# Substitutions in a minibinder against a Holdemanella YjcQ family protein

The target was a YjcQ family protein from Holdemanella.

Target sequence: MAKDDYDVVVFKILLYYYAIFKGTILFNETEFKRAIKYDSFADGYLERVLKLMSEENLIDEVYVSKAWGNQYMMLNDLSDIEITAEGIHYLKENSGMENVKKYLLDHVEMISTLINIVSL

Starting minibinder sequence: MTYKEKILLFLQKTKEIYKNGEDQTLIYRIAQEIFFEDEELSEEQKDFAEELASQLIMAPEEMVEELIKIIDKIIAANQ

Structure prediction before any mutation:
Amino acid sequence: MAKDDYDVVVFKILLYYYAIFKGTILFNETEFKRAIKYDSFADGYLERVLKLMSEENLIDEVYVSKAWGNQYMMLNDLSDIEITAEGIHYLKENSGMENVKKYLLDHVEMISTLINIVSL
Amino acid sequence: MTYKEKILLFLQKTKEIYKNGEDQTLIYRIAQEIFFEDEELSEEQKDFAEELASQLIMAPEEMVEELIKIIDKIIAANQ
């Protein structure tokens, strides 16, 4: 089961492709999968999310087909995907001030603990 | 550079992006340079850095001044 809710996964996908659109990063599959917590997904979940995002015009260059067992499979590479203007607007309208503030406040002690861990 | 030093450097560079009103997606680039390209870091260390970076990138404009203050407190507490 995916650790993050669908809306959070969508937001993280859009953020990654927005950074690519801005030219601040290049696509890297390992980093992308880390950003979205891919290892927590059931098989085929990412493809289903990307299909829905494409149908809502948030991203482009998603070519999927339905394989046996109701699984979706991408026919093209993740690096081909591009955020749309609608995806950028979605991202900016759904920026969660309360989420970021809560995360930082809840994790101040965790950050201090991690910073003070000395590996010998 | 120790992981602690990397976290403090990352927070300092993030603060400069906020203060200068720079493109917040640059925080991903900084995270790549400091953490993801370092092969000696564990996956757990990289995962924490990724989550921290993604939250800082998403910071809305109205939160930026509060975040700068939080970053300053973290840096001061760990010098």

All structures and binding effects described here were computed, and none was measured.

## 1. Y28H and S54N

Binder Y28, in helix 2, lay against target L15, Y16, A19 and I25, while binder S54, in helix 3, grazed target L15. Replacing both was expected to hurt, so the starting design remained the parent sequence. The variant could not be placed reliably on the target. Histidine may have covered that hydrophobic patch less well, though either substitution could have been responsible.

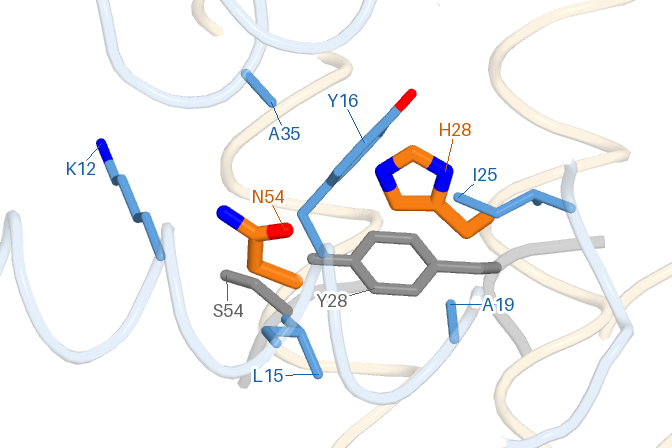
Y28H and S54N near target K12, L15, Y16, A19, I25 and A35, with old side chains gray, new ones orange and target residues blue. Dashes in these pictures mark polar contacts in a single prediction; the discussion ignores those that don't recur across predictions.

## 2. T25S and Q32R

In binder helix 2, T25 touched target Y18 and A19 and hydrogen-bonded to T24; binder Q32 met target I25 and hydrogen-bonded to E31. The pair was expected to make little difference and was dropped. Serine kept a bond to target T24 and arginine formed a salt bridge with target E31, apparently preserving both polar roles.

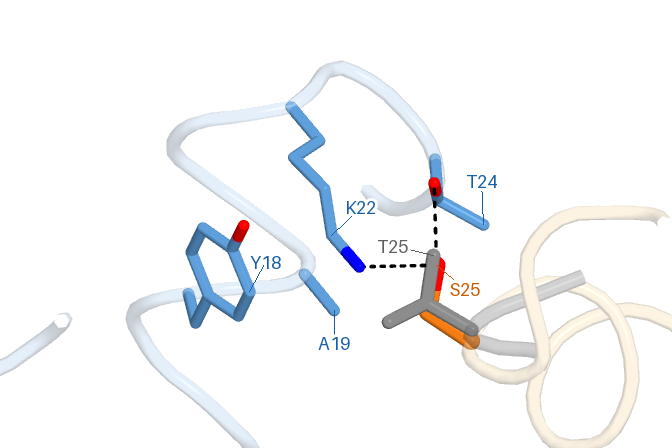
T25S beside target Y18, A19, K22 and T24.

## 3. K46Y

Binder K46, in helix 3, rested against target R34. Tyrosine here was expected to help greatly, and this variant became the parent sequence. The ring contacted target R34 and A35, with a hydrogen bond to the A35 backbone. It probably offered the arginine a broader surface while removing a positive charge from beside it.

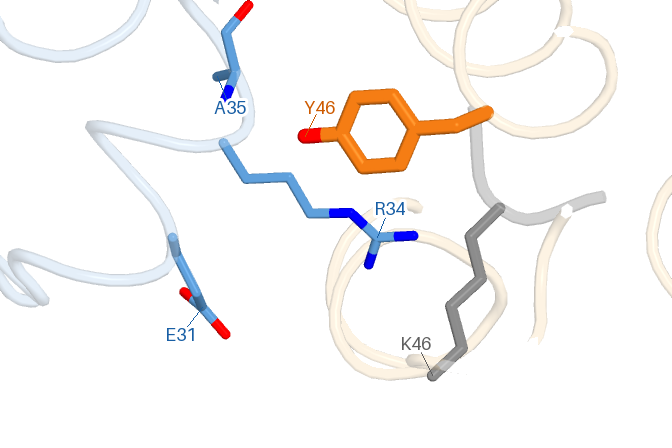
K46Y with target E31, R34 and A35.

## 4. M63E

In helix 4, binder M63 sat among target M97, V100 and K101. Glutamate was expected neither to help nor to hurt, and was not kept. It touched only target M97, which binder L67 now also reached, suggesting that methionine's wider contacts were dispensable or compensated.

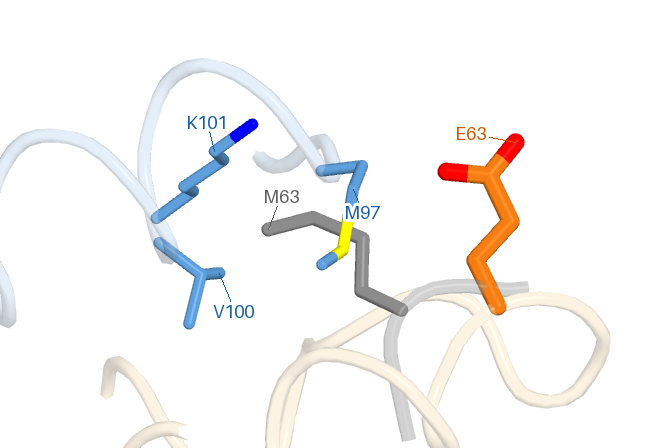
M63E near target M97, V100 and K101.

## 5. Q45K and S54I

Both positions lay in binder helix 3: Q45 hydrogen-bonded to the backbone of target V118, and S54 brushed target F11 and L15. Together the substitutions were expected to help, and both entered the parent sequence. Lysine leaned on target V118 and isoleucine on target F11. A larger hydrophobic side chain plausibly suited that aromatic ring, but its contribution was not isolated.

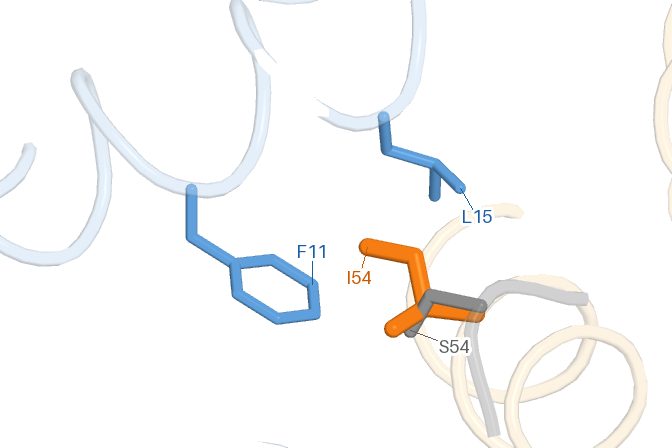
S54I beside target F11 and L15.

## 6. Y46K and M63K

Binder Y46 engaged target R34 and A35, while binder M63 touched target M97 and K101. Lysines at both sites were expected to hurt badly and were discarded. Binder K46 lost the contact and hydrogen bond with target A35, and binder K63 found no lasting partner. Undoing the favorable tyrosine probably explained much of the decline; positive charge near target K101 may have added to it.

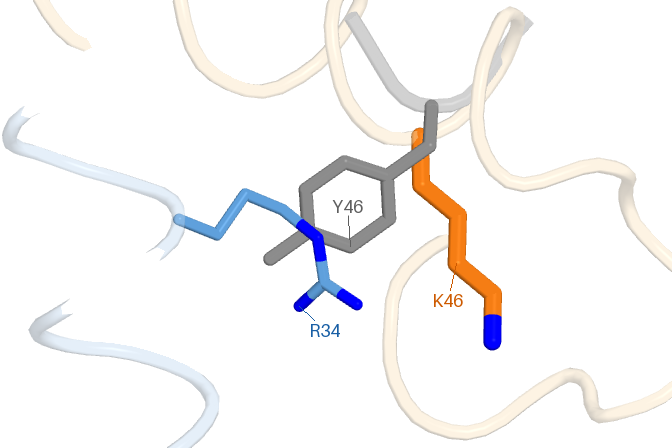
Y46K at target R34, with the old binder superimposed on the new pose.

## 7. E43W and K45Y

In helix 3, binder E43 formed a salt bridge with target K3, and binder K45 contacted target V118. This variant was expected to hurt, so the parent sequence stood. Tryptophan only skimmed target K3, whereas tyrosine stayed against target V118. Trading a charge pair for a poorly engaged ring was one plausible cost.

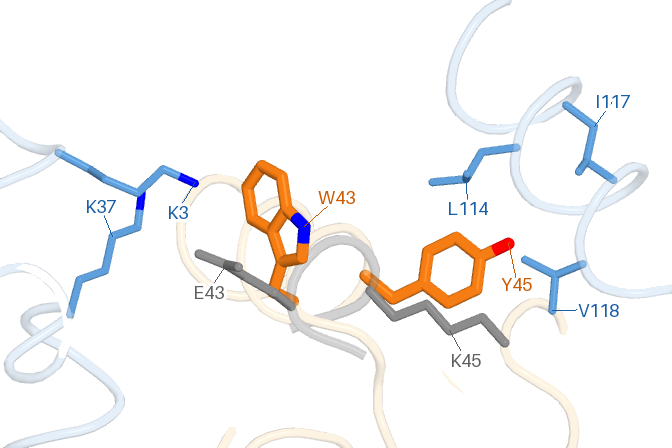
E43W and K45Y with target K3, K37, L114, I117 and V118.

## 8. L26I and N78H

Binder L26, in helix 2, touched target T24; binder N78, in helix 4, hydrogen-bonded to target S112. No appreciable change was expected, and neither substitution was retained. Isoleucine scarcely reached target T24, while histidine bonded to both target S112 and N116. A small loss and a small gain may have cancelled.

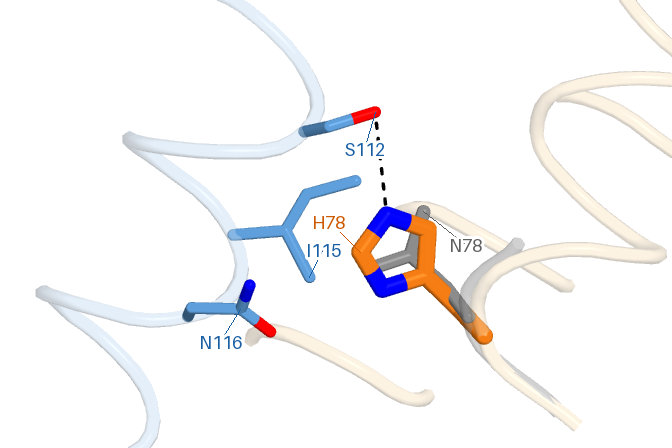
N78H near target S112, I115 and N116.

## 9. K45M and Y46F

Binder K45 lay on target V118, and binder Y46 met target R34 and A35, bonding to the latter's backbone. The expected effect was neutral, leaving the parent sequence unchanged. Methionine and phenylalanine kept the same neighbors, although the hydrogen bond disappeared. This suggested that the ring at position 46 mattered more than its hydroxyl.

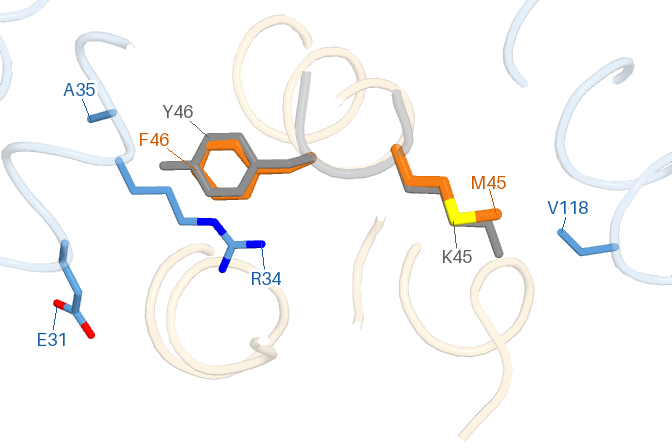
Y46F and K45M with target E31, R34, A35 and V118.

## 10. D23H and I74V

Binder D23, in a loop, made a salt bridge with target K22, and binder I74, in helix 4, contacted target I111. These substitutions were expected to hurt and were set aside. Histidine hydrogen-bonded to target Y18 and K22, while valine only grazed target V108, S112 and I115. The lost charge pair, the looser hydrophobic fit or both could have accounted for the result.

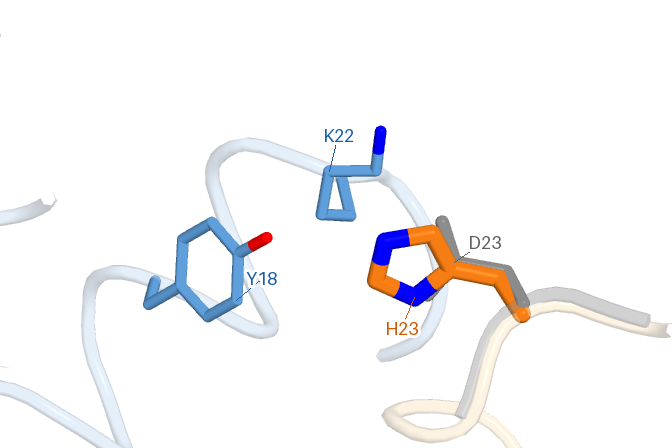
D23H beside target Y18 and K22.

## 11. Y3E

In helix 1, binder Y3 rested on target V118. Glutamate was expected to hurt, so tyrosine stayed. The new side chain still reached target V118, but a charged carboxylate was probably a poorer partner for valine than an aromatic ring.

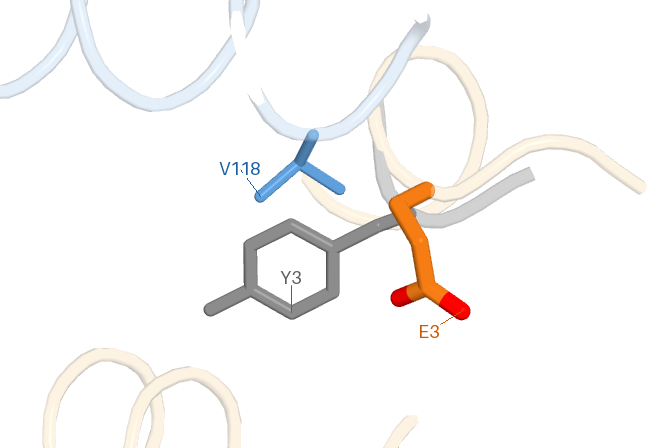
Y3E at target V118.

## 12. L26W and M63Q

Binder L26 sat against target T24, and binder M63 against target M97 and K101. The combination was expected to help and became the parent sequence. Tryptophan maintained the contact with target T24, glutamine hydrogen-bonded to the backbone of target E98, V100 and K101, and binder I70 gained contacts with target K101 and L104.

Glutamine's amide can both donate and accept hydrogen bonds, which may explain why it engaged this backbone when glutamate and lysine had not. Its effect was not separated from tryptophan's.

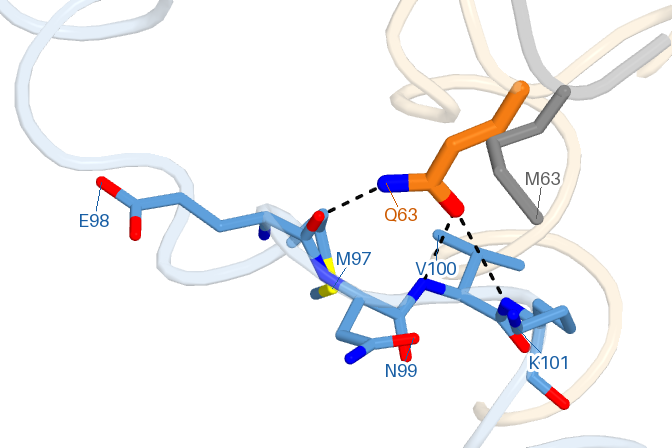
M63Q with target M97, E98, N99, V100 and K101.

## 13. E37D

Binder E37, in helix 2, lay near the similarly charged target E31. Shortening it was expected to leave binding much the same, and glutamate was retained. Aspartate remained close to target E31, so any repulsion presumably persisted.

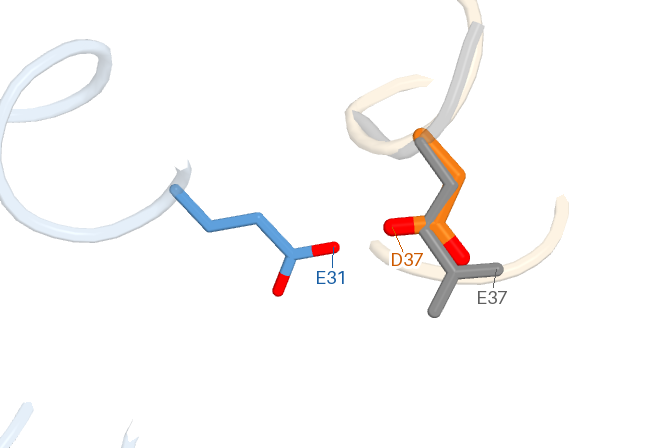
E37D near target E31.

## 14. Q55I

In helix 3, binder Q55 touched target M97 and Y103. Isoleucine was expected to have little effect and was not adopted. It kept contact with target Y103 alone, suggesting that this position did not require an amide.

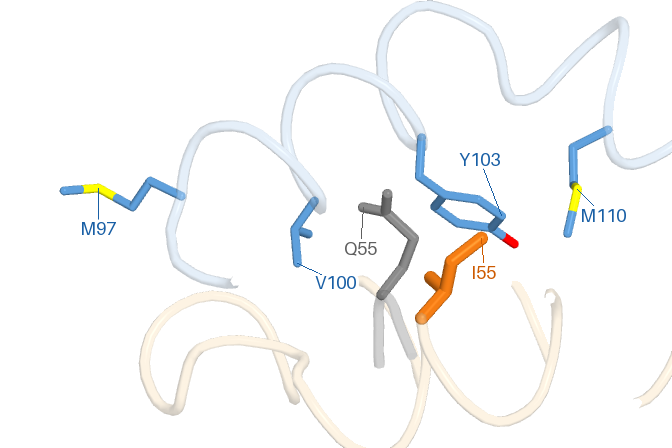
Q55I with target M97, V100, Y103 and M110.

## 15. K45E

In the current parent sequence, binder K45 contacted target V118 and hydrogen-bonded to its backbone. Reversing the charge was expected to be neutral, and lysine stayed. Glutamate made no persistent target contact, implying that lysine's interactions contributed little. By inference, S54I was the likelier source of the gain in variant 5.

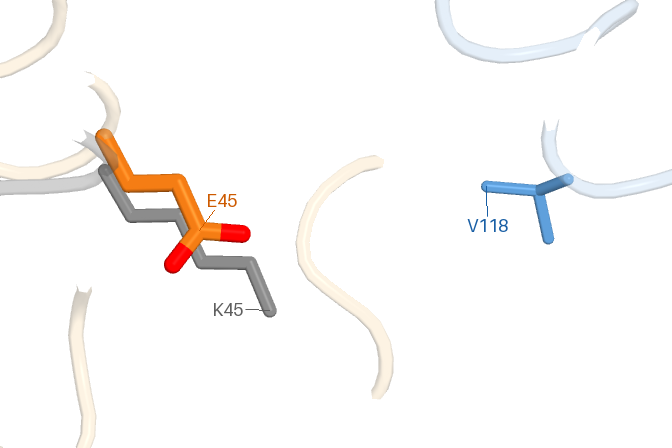
K45E near target V118.

## 16. E50D and A59V

Binder E50, in helix 3, lay along target K12 and formed a salt bridge with it; binder A59, in the following loop, touched target V100. The pair was expected to hurt severely and was rejected. Aspartate preserved the bridge but lost the close packing, and valine had no stable target contact. Reduced reach at position 50 or extra bulk in the loop may have disturbed the fit.

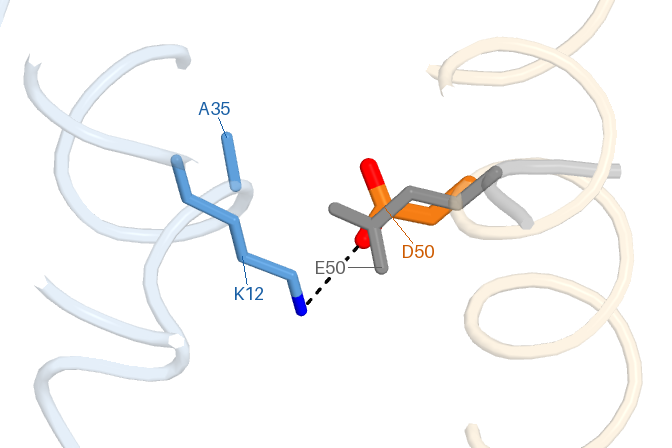
E50D with target K12 and A35.

## 17. E37D and Q55E

Binder E37 neighbored target E31, while binder Q55 met target M97 and Y103. Changing both was expected to hurt, and the parent sequence was kept. Aspartate stayed near target E31, and binder E55 lay against target V100 and Y103. Since E37D alone had been neutral, Q55E was the likelier cause: a site that accepted glutamine or isoleucine apparently disfavored negative charge.

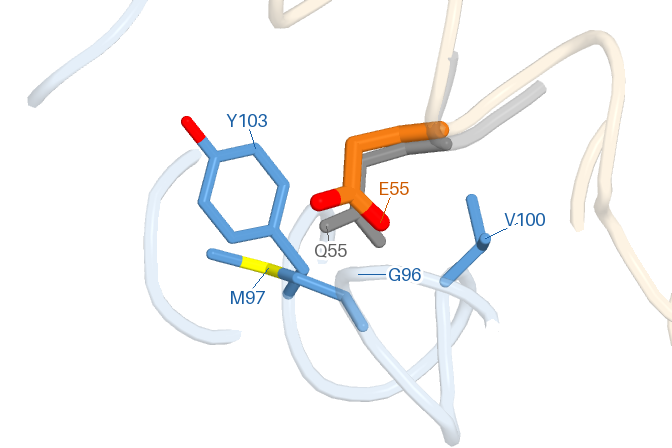
Q55E near target G96, M97, V100 and Y103.

## 18. K4T and I7V

In binder helix 1, K4 and I7 both touched target I115, and K4 also made a backbone hydrogen bond to target S119. Little change was expected from the smaller residues, which were not carried forward. Threonine lost regular contact and valine just reached target I111, suggesting that the original interactions were peripheral.

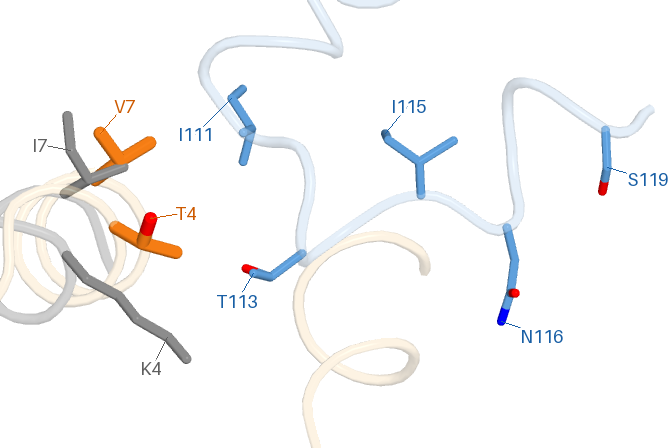
K4T and I7V with target I111, T113, I115, N116 and S119.

## 19. L52A and I57V

In helix 3, binder L52 lightly brushed target Y103 and L104, and binder I57 pressed against target L15. Trimming both was expected to hurt greatly, so neither substitution was kept. Alanine retained only a faint contact with target Y103, as did valine with target L15. The missing bulk may have loosened the interface or the binder's own core; target contacts alone did not explain so large a decline.

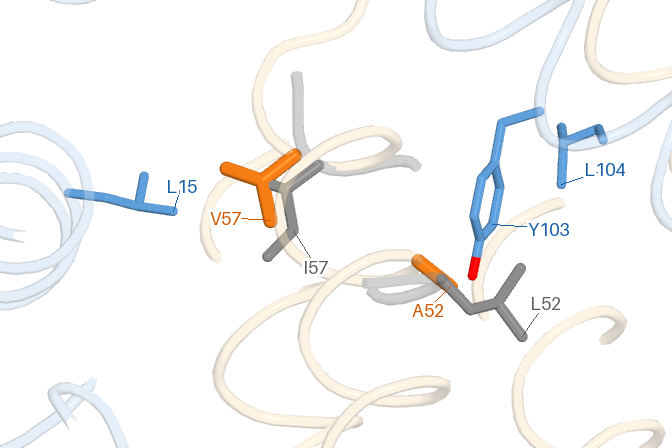
L52A and I57V with target L15, Y103 and L104.

## The resulting design

The best design overall was variant 12, carrying L26W, Q45K, K46Y, S54I and M63Q. Together these were expected to help greatly relative to the start, and the interface was predicted with confidence.

Final sequence: MTYKEKILLFLQKTKEIYKNGEDQTWIYRIAQEIFFEDEELSEEKYDFAEELAIQLIMAPEEQVEELIKIIDKIIAANQ

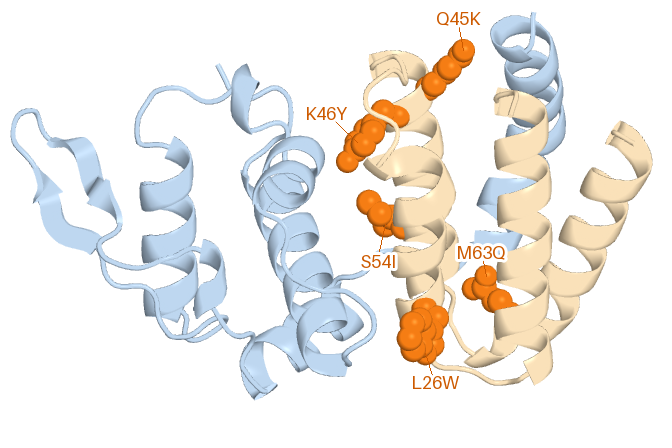
The final complex, with the target pale blue, the binder pale orange and side chains that differ from the start as orange spheres.

## What this target wants from a binder

The predictions most clearly favored an aromatic ring at binder position 46, against target R34 and A35. They also preferred tyrosine to glutamate at binder position 3, beside target V118.

Evidence elsewhere came largely from paired substitutions. It favored substantial hydrophobic side chains at binder Y28, I54 and I57, facing the target helix bearing F11 and L15, along with retention of binder L52 and I74. Binder Q63, bonding to the target backbone around V100, was favored together with binder W26. Acidic binder residues D23, E43 and E50 appeared to suit target K22, K3 and K12, respectively.

The predictions argued against lysine at binder position 46, and probably against negative charge at 55, a shorter acid at 50, added bulk at 59 and smaller hydrophobic residues at 52 and 57. Binder positions 4, 7 and 45 were more forgiving, losing contacts with little predicted cost.